The target is an MMB_0454 family protein from Mycoplasmatota.

Target sequence: MNYVIVNYGLNQVYTVYKQAFIQTIKAVFSKNPNVKLENNIEIKFNSTNTNISMILSFFTIENKKDFTTIFNNLINSLKETINLLIGTEPENISLLYKGKIANKKN

Starting minibinder sequence: GKPPRINLIFAPGVSLDEAVEHTFELRVNGMDNVPVNLENLPPGADSSRYSAEEDPDDPNAAYGTLYFLKDGEEISSRRRRERKRKKQ

Computed backbone of the complex, before any changes:
């Protein structure tokens, strides 16, 4: 099943579907000028439908920032965007780094 | 909640030198618990292992060693001294 159920107090249930996770992950990359997402977002739902794991492929865009800063910022943004949707951080973030791509904006 | 497990995988198109450089940088500058998977291992290796030690003469530097293994035995290694960067 492709959703997360969020229990909100005693009488409230809130469902987050796969497409919402895809959209919020794409937004993280759109807002980050140092990375580019490859169009393969893999979302896995845990057996209790309470959380997700993600597998993402990305490039860094050539600039003056070091890899560690770019990676840390990306991880923190992904953690925060999932926390906003479901009230917890994801179980797993797996990132496949595919290399640098040129920034053609001079 | 629980912090996520974070895995970083370097794809084959990333050179071994670049992947090693980024691995050392991450381990020295605060991503010390991120498993790094190298798909571009040197010939003959089937896995890698990272080890770090502080520079005894400089608290702002550390030595990292990336060991390449075959059946659990070291076949080669890369070692690098890295200066720590201050984070806010």
């Amino acid at each position: 099943m492709n959703y997360v159920i969020v229990n909100y107090g005693l009488n409230q249930v809130y469902t987050v579907y796969k497409q919402a996770f895809i959209q919020t992950i794409k937004a993280v990359f759109s807002k980050n000028p140092n990375v580019k997402l490859e169009n393969n977002i893999e979302i896995k739902f845990n057996s209790t439908n309470t959380n997700i794991s993600m597998i993402l492929s990305f490039f860094t865009i050539e600039n003056k920032k070091d890899f560690t800063t770019i990676f840390n910022n990306l991880i923190n943004s992904l953690k925060e965007t999932i926390n906003l949707l479901i009230g917890t951080e994801p179980e797993n973030i797996s990132l496949l780094y595919k290399g640098k791509i040129a920034n053609k904006k001079n | 909640g629980k912090p996520p497990r974070i895995n970083l995988i370097f794809a084959p198109g990333v050179s071994l030198d670049e992947a090693v450089e980024h691995t050392f940088e991450l381990r020295v500058n605060g991503m010390d618990n991120v498993p790094v998977n190298l798909e571009n291992l040197p010939p003959g290796a089937d896995s890698s292992r990272y080890s770090a030690e502080e520079d005894p003469d400089d608290p702002n530097a550390a030595y990292g060693t990336l060991y390449f293994l075959k059946d659990g035995e070291e076949i080669s290694s890369r070692r690098r001294r890295e200066r720590k960067r201050k984070k806010q």

All structures here were computed, and every statement about binding rests on a prediction for the interface rather than a measurement.

The first design carried P4T, and it ranked worse than the starting binder. In a loop just ahead of the binder's first strand, P4 had packed against target K79, E89, P90 and I93. Threonine kept most of that packing, reached target N92, and hydrogen bonded to E89 and the backbone of P90. Elsewhere, binder L26 left target F67, and binder R85 lost its salt bridge to target D66. The new hydrogen bonds may have been poor compensation for the rigidity of proline. The starting binder remained the incumbent, the best design so far.

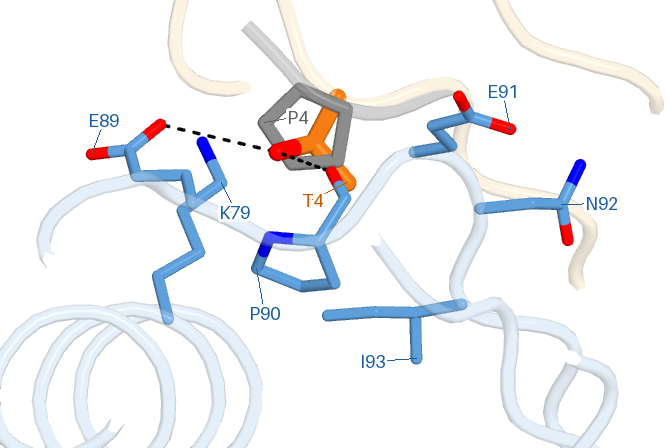
P4T beside target K79, E89, P90, E91, N92 and I93, with the old side chain in gray, the new one in orange and target residues in blue. These views use one predicted model apiece and draw its polar contacts as dashes; a bond that most other predictions lack is treated as absent in the text.

With M31T, predicted affinity decreased. The methionine, in a loop after the binder's first helix, had lain against F71 on a target helix, whereas threonine found no lasting contact. The binder shifted, bringing its L16 against target F67 and Y97 while its H22 came away from F67. A short, polar side chain probably suited this aromatic surface less well, and the mutation was dropped.

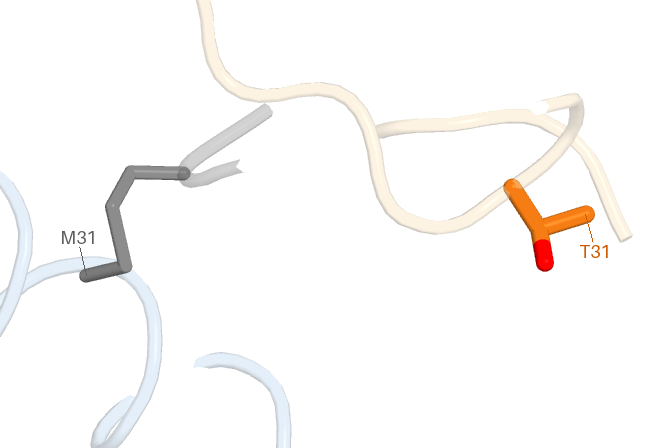
M31T, with the old binder laid onto the new pose and no target residue near enough to be drawn.

Computed binding went up with P35N. Position 35 lay in the binder's second strand, and neither residue made steady contact with the target. Binder N29 gained packing against target T68, while binder L26 lost its contacts with target F67 and F71, an exchange that did not explain the gain. Proline lacks a backbone amide hydrogen and often fits strands poorly, so asparagine may have helped through the binder's own fold. This design became the incumbent.

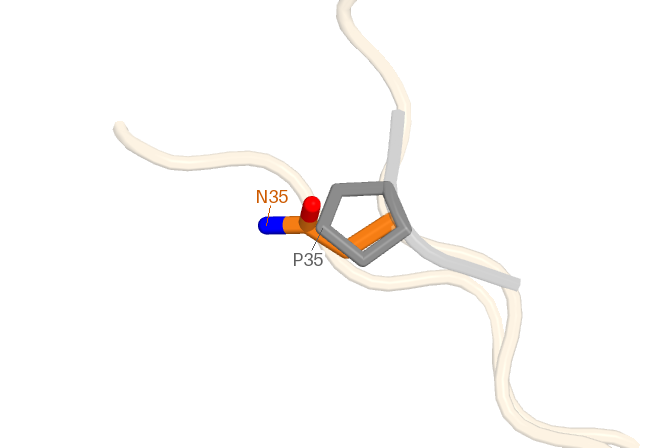
P35N, with no target residue close enough to be drawn.

A design combining L8V, L26S, N29S and N40W ranked far worse, and its position on the target could not be predicted with confidence. In the incumbent, L8 on the first strand had packed against target F67 and F71. L26 and N29 on the first helix had both met target T68, and N40 had sat in a loop without steady contact. Shortening both leucines plausibly removed hydrophobic bulk beside the target helix, but no single mutation could be blamed. None was kept.

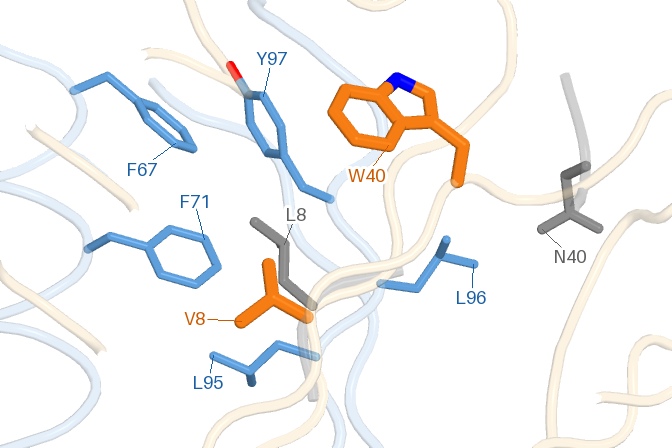
L8V and N40W, shown with target F67, F71, L95, L96 and Y97.

N29D on its own left predicted affinity about the same. Aspartate packed against target T68 as asparagine had, though it brought a negative charge close to target D66. Binder L26 regained target F71, and binder E25 stopped packing on D66. Any repulsion was apparently mild or offset, and the incumbent kept N29.

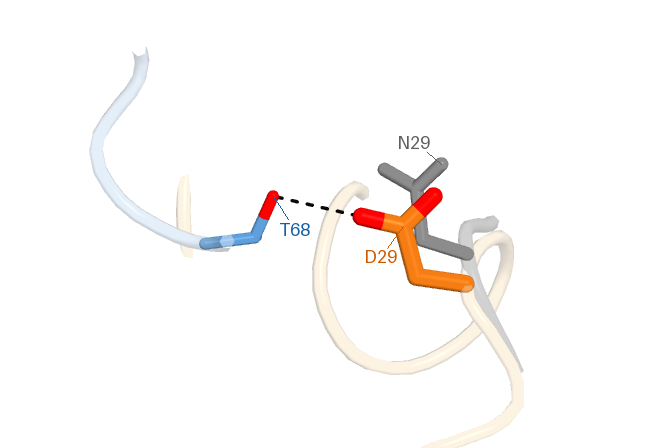
N29D next to target T68.

Computed binding was also essentially unchanged by M31F. In this incumbent, M31 had reached target T68, F71 and N72. Phenylalanine kept T68 and N72 but did not pack against F71. The loop appeared to have room for a large hydrophobic side chain without profiting from the ring, so methionine stayed.

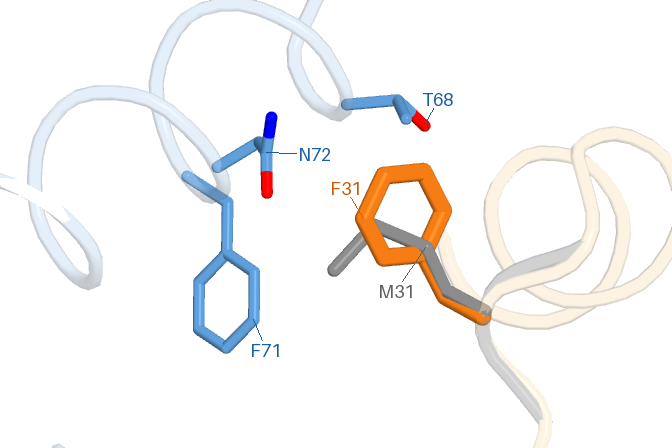
M31F with target T68, F71 and N72.

The R5M design ranked level with the incumbent. At the start of the binder's first strand, R5 had formed backbone hydrogen bonds with target E91 and I93 and packed against N92. Methionine lost the packing but preserved the backbone bonds. This suggested that the position contributed mainly through strand pairing, with little need for a positive charge. R5 was retained.

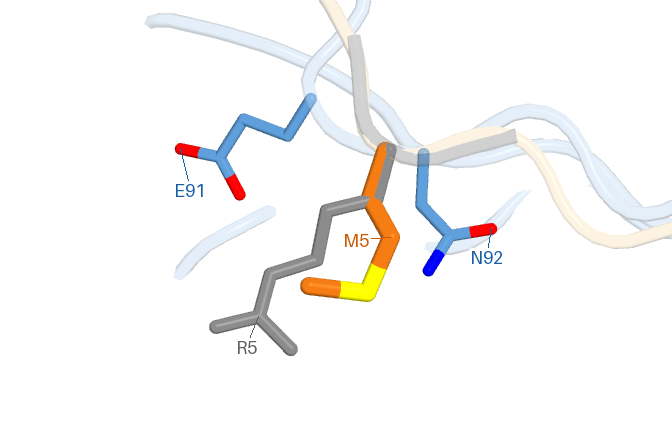
R5M beside target E91 and N92.

Predicted affinity decreased sharply when I6V, F10S, H22T and E25Y were made together, and no reliable binding arrangement emerged. On the binder's strand, I6 had packed against target F71 and I75, and F10 against Y97. On its helix, H22 had touched target F67 and Y97, while E25 had hydrogen bonded to T68 and the backbones of F67 and T68, despite lying near the like charge of D66. The mutations shrank several side chains facing the target's aromatic rings and removed the hydrogen-bonding carboxylate. Any of these losses could have mattered, and the set was discarded.

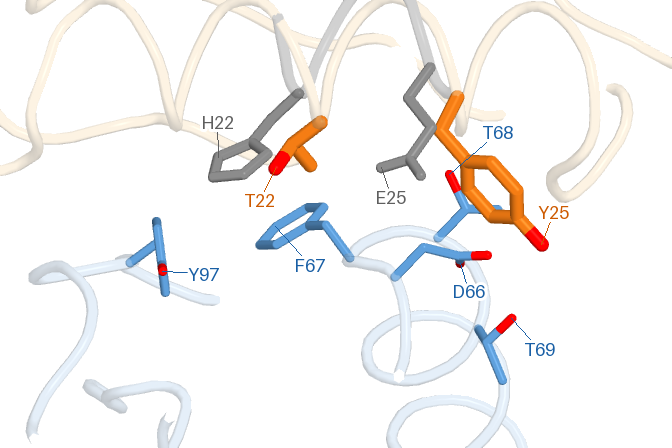
E25Y and H22T, laid onto the earlier design's pose, with target D66, F67, T68, T69 and Y97.

Next came P4V, I9L, A11R and M31K, which sent computed binding far down and left the placement of the binder uncertain. Binder I9 and A11 had paired through their backbones with target L95 and Y97, and both had packed against L96, with A11 also touching K98. Binder P4 had rested on target K79, E89 and I93, and M31 on T68, F71 and N72. Arginine near K98 may have been repelled, and lysine may have been a poor neighbor for F71, though these effects were not separated. The incumbent stood.

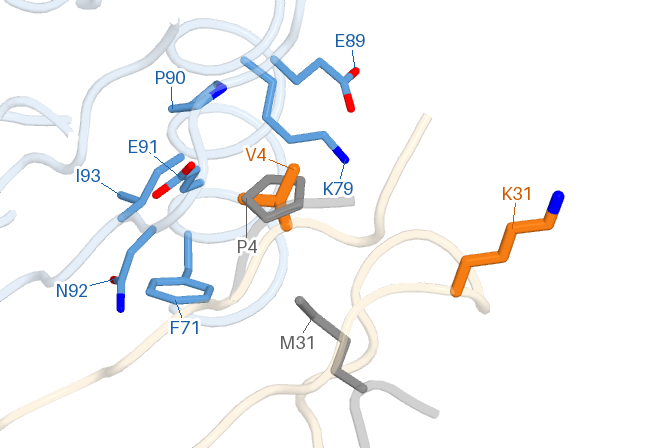
P4V and M31K with target F71, K79, E89, P90, E91, N92 and I93.

M31V made no real difference to the ranking. Valine only grazed target T68, F71 and N72, where methionine had packed. Binder L26 picked up target F67 and F71, perhaps compensating, while binder I6 lost F71. Valine resembles threonine in shape, so the contrast with M31T hinted that nonpolar character mattered more than length, although the two were tested in different backgrounds. Methionine again stayed.

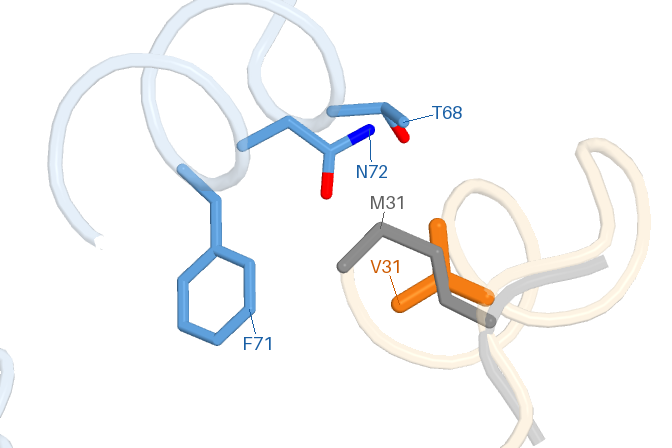
M31V near target T68, F71 and N72.

The combination of P4A, L8Q, F10Y and H22M ranked much worse. Binder Y10 still packed against target Y97, and M22 kept the histidine's contacts with F67 and Y97. Alanine at position 4 touched target P90 and made a backbone hydrogen bond to E89, but gave up the proline's packing on K79, E89 and I93. Glutamine at position 8 held on to target F71 and lost F67. A polar amide beside these phenylalanines and thinner packing at position 4 were both plausible causes, neither tested alone. The mutations were not carried forward.

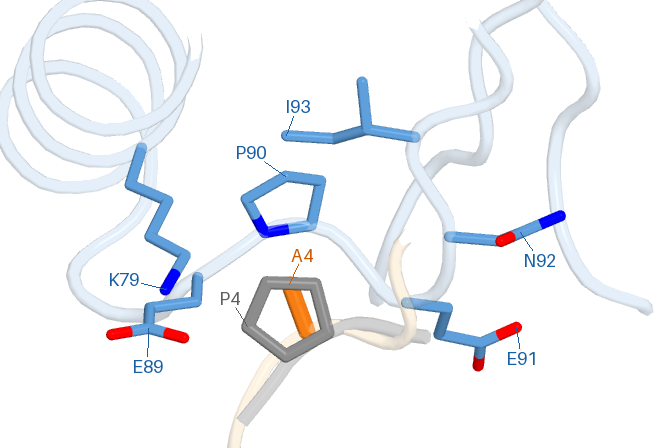
P4A with target K79, E89, P90, E91, N92 and I93.

With A11H, P12K, E21D and R27A, predicted affinity increased. In the loop after the binder's first strand, H11 made the same contacts as alanine, packing against target L96 and K98 and pairing with the backbone of Y97. Loop position 12 and helix positions 21 and 27 had no steady target contact before or after. Among the unmutated residues, binder F10 gained target F67 and binder L26 gained F67 and F71, while M31 lost F71. Better seating against the phenylalanines may have accounted for the gain, but no one mutation could take the credit. All four joined P35N in the new incumbent.

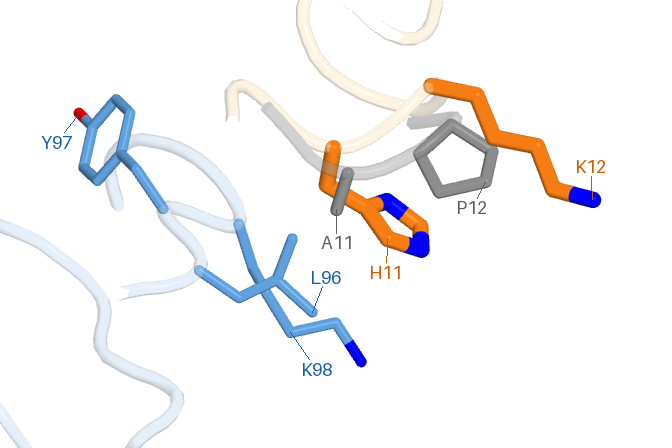
A11H and P12K with target L96, Y97 and K98.

Computed binding went down steeply with R5M, F10G, G30D and E39T, and the complex could no longer be modelled confidently. R5M had been tolerated alone in the previous incumbent. Binder loop residues G30 and E39 had only brushed the target, G30 at T68 and N72 and E39 at L96. F10, by contrast, had packed against both target F67 and Y97. Glycine removed that ring and tends to destabilize strands, making it the likeliest cause, though an unproven one. The incumbent was unchanged.

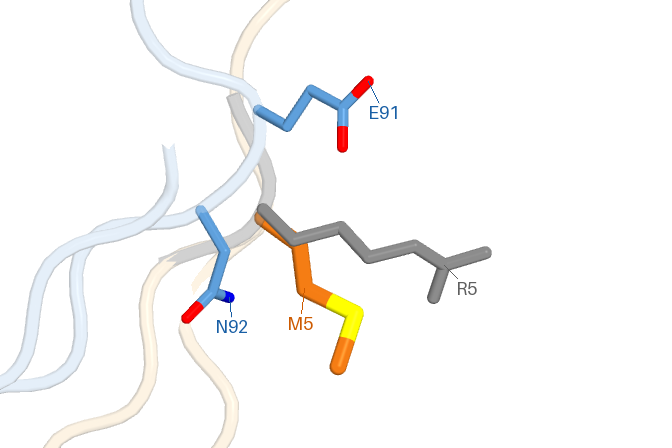
R5M shown with target E91 and N92.

The conservative mutation E39D ranked worse. Glutamate had made only glancing contact with target L96, and the shorter aspartate made no steady contact. Farther away, binder F10 and L26 both lost target F67, and binder M31 gained F71 but lost a backbone hydrogen bond to N72. The local change seemed too small to explain the result, which may have reflected this looser seating. E39 was kept.

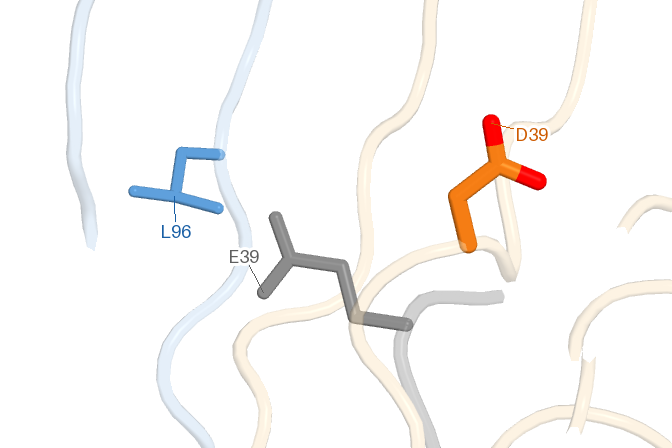
E39D near target L96.

Predicted affinity decreased for the design with K2N, F10M, N29D and G30E. Binder M10 still reached target F67 and Y97, and D29 still grazed T68. The faint contacts of binder K2 with target E89, and of G30 with T68 and N72, disappeared. Binder L8 gained target L95, but E25 lost packing on T68, and M31 lost I75 and its hydrogen bond to N72. The added acidic residues may have unsettled the end of the binder's helix, or methionine may have been an imperfect substitute for the ring. The set was dropped.

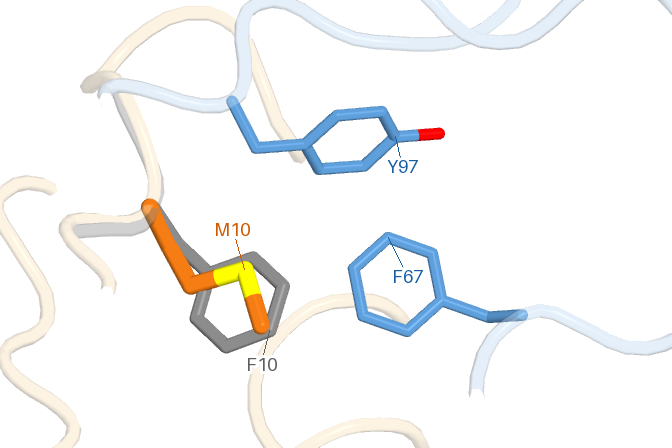
F10M with target F67 and Y97.

P4T returned alongside D17E, H22L and D46E, and computed binding went down. Binder T4 again hydrogen bonded to target E89 and the backbone of P90. L22 kept target F67 and added Y97, while positions 17 and 46, in the binder's first helix and third strand, had no steady target contact. Despite some gains elsewhere, binder F10 lost target F67, V14 lost Y97, and M31 lost its hydrogen bond to N72. The result agreed with that of P4T alone, although the other mutations could have contributed. The incumbent held.

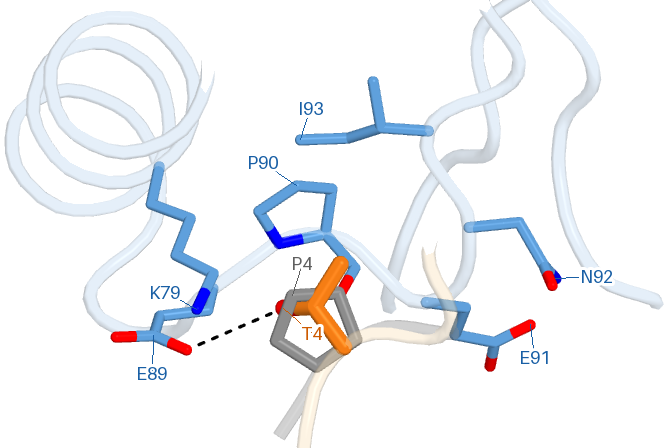
P4T in the combined design, with target K79, E89, P90, E91, N92 and I93.

A design with P4Q, N7D, I9T and V14A ranked worse. Binder Q4 hydrogen bonded to target K79, E89 and the backbone of P90, but no longer packed on I93. D7 and T9 preserved the backbone pairing, with D7 trading a hydrogen bond to target S94 for one to N92 and T9 still touching L96. In the following loop, A14 scarcely reached target Y97 and K98, where valine had packed. Binder E18 gained a salt bridge to target K100, while M31 lost its bond to N72. The new polar contacts apparently did not repay the lost nonpolar surface, and these mutations were rejected.

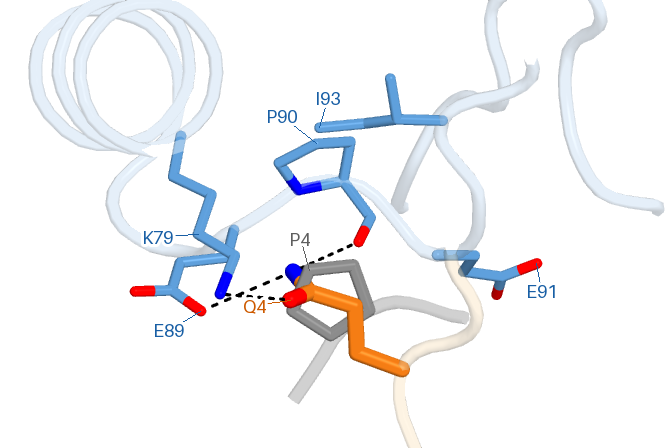
P4Q with target K79, E89, P90, E91 and I93.

The best design overall therefore carried A11H, P12K, E21D, R27A and P35N. It ranked far better than the starting binder, and its interface was predicted with confidence.

Final sequence: GKPPRINLIFHKGVSLDEAVDHTFELAVNGMDNVNVNLENLPPGADSSRYSAEEDPDDPNAAYGTLYFLKDGEEISSRRRRERKRKKQ

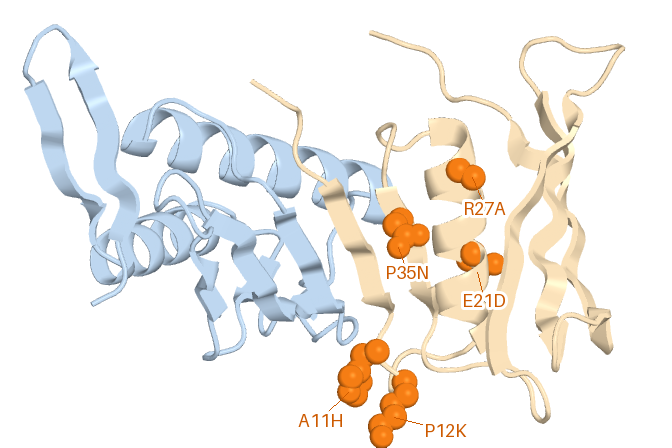
The final complex, with the target in pale blue, the binder in pale orange and the side chains that differ from the start as orange spheres.

The predictions favored a binder that extended the target's sheet, pairing the backbones of binder positions 5, 7, 9 and 11 with target E91, I93, L95 and Y97. Methionine served as well as arginine at position 5, and the best design had asparagine at 7 against target S94, with isoleucine at 9 and histidine at 11 against L96. Beside this pairing, the favored side chains were sizable and hydrophobic: binder I6, L8, F10 and L26 covered target F67, F71, I75 and Y97, supported by V14 and H22. Proline was preferred at position 4, and position 31 accepted methionine, phenylalanine or valine. At the rim, binder E25 hydrogen bonded to target T68, and binder R85 formed a salt bridge with target D66.

The predictions argued against threonine at 4 or 31 and aspartate at 39. They also disfavored small or polar residues at 8 and 10, although that evidence came only from combined mutations. Extra hydrogen bonds at position 4 never accompanied a better ranking. The gains in predicted affinity came from designs that left the pairing strand intact and mostly changed residues outside the direct interface.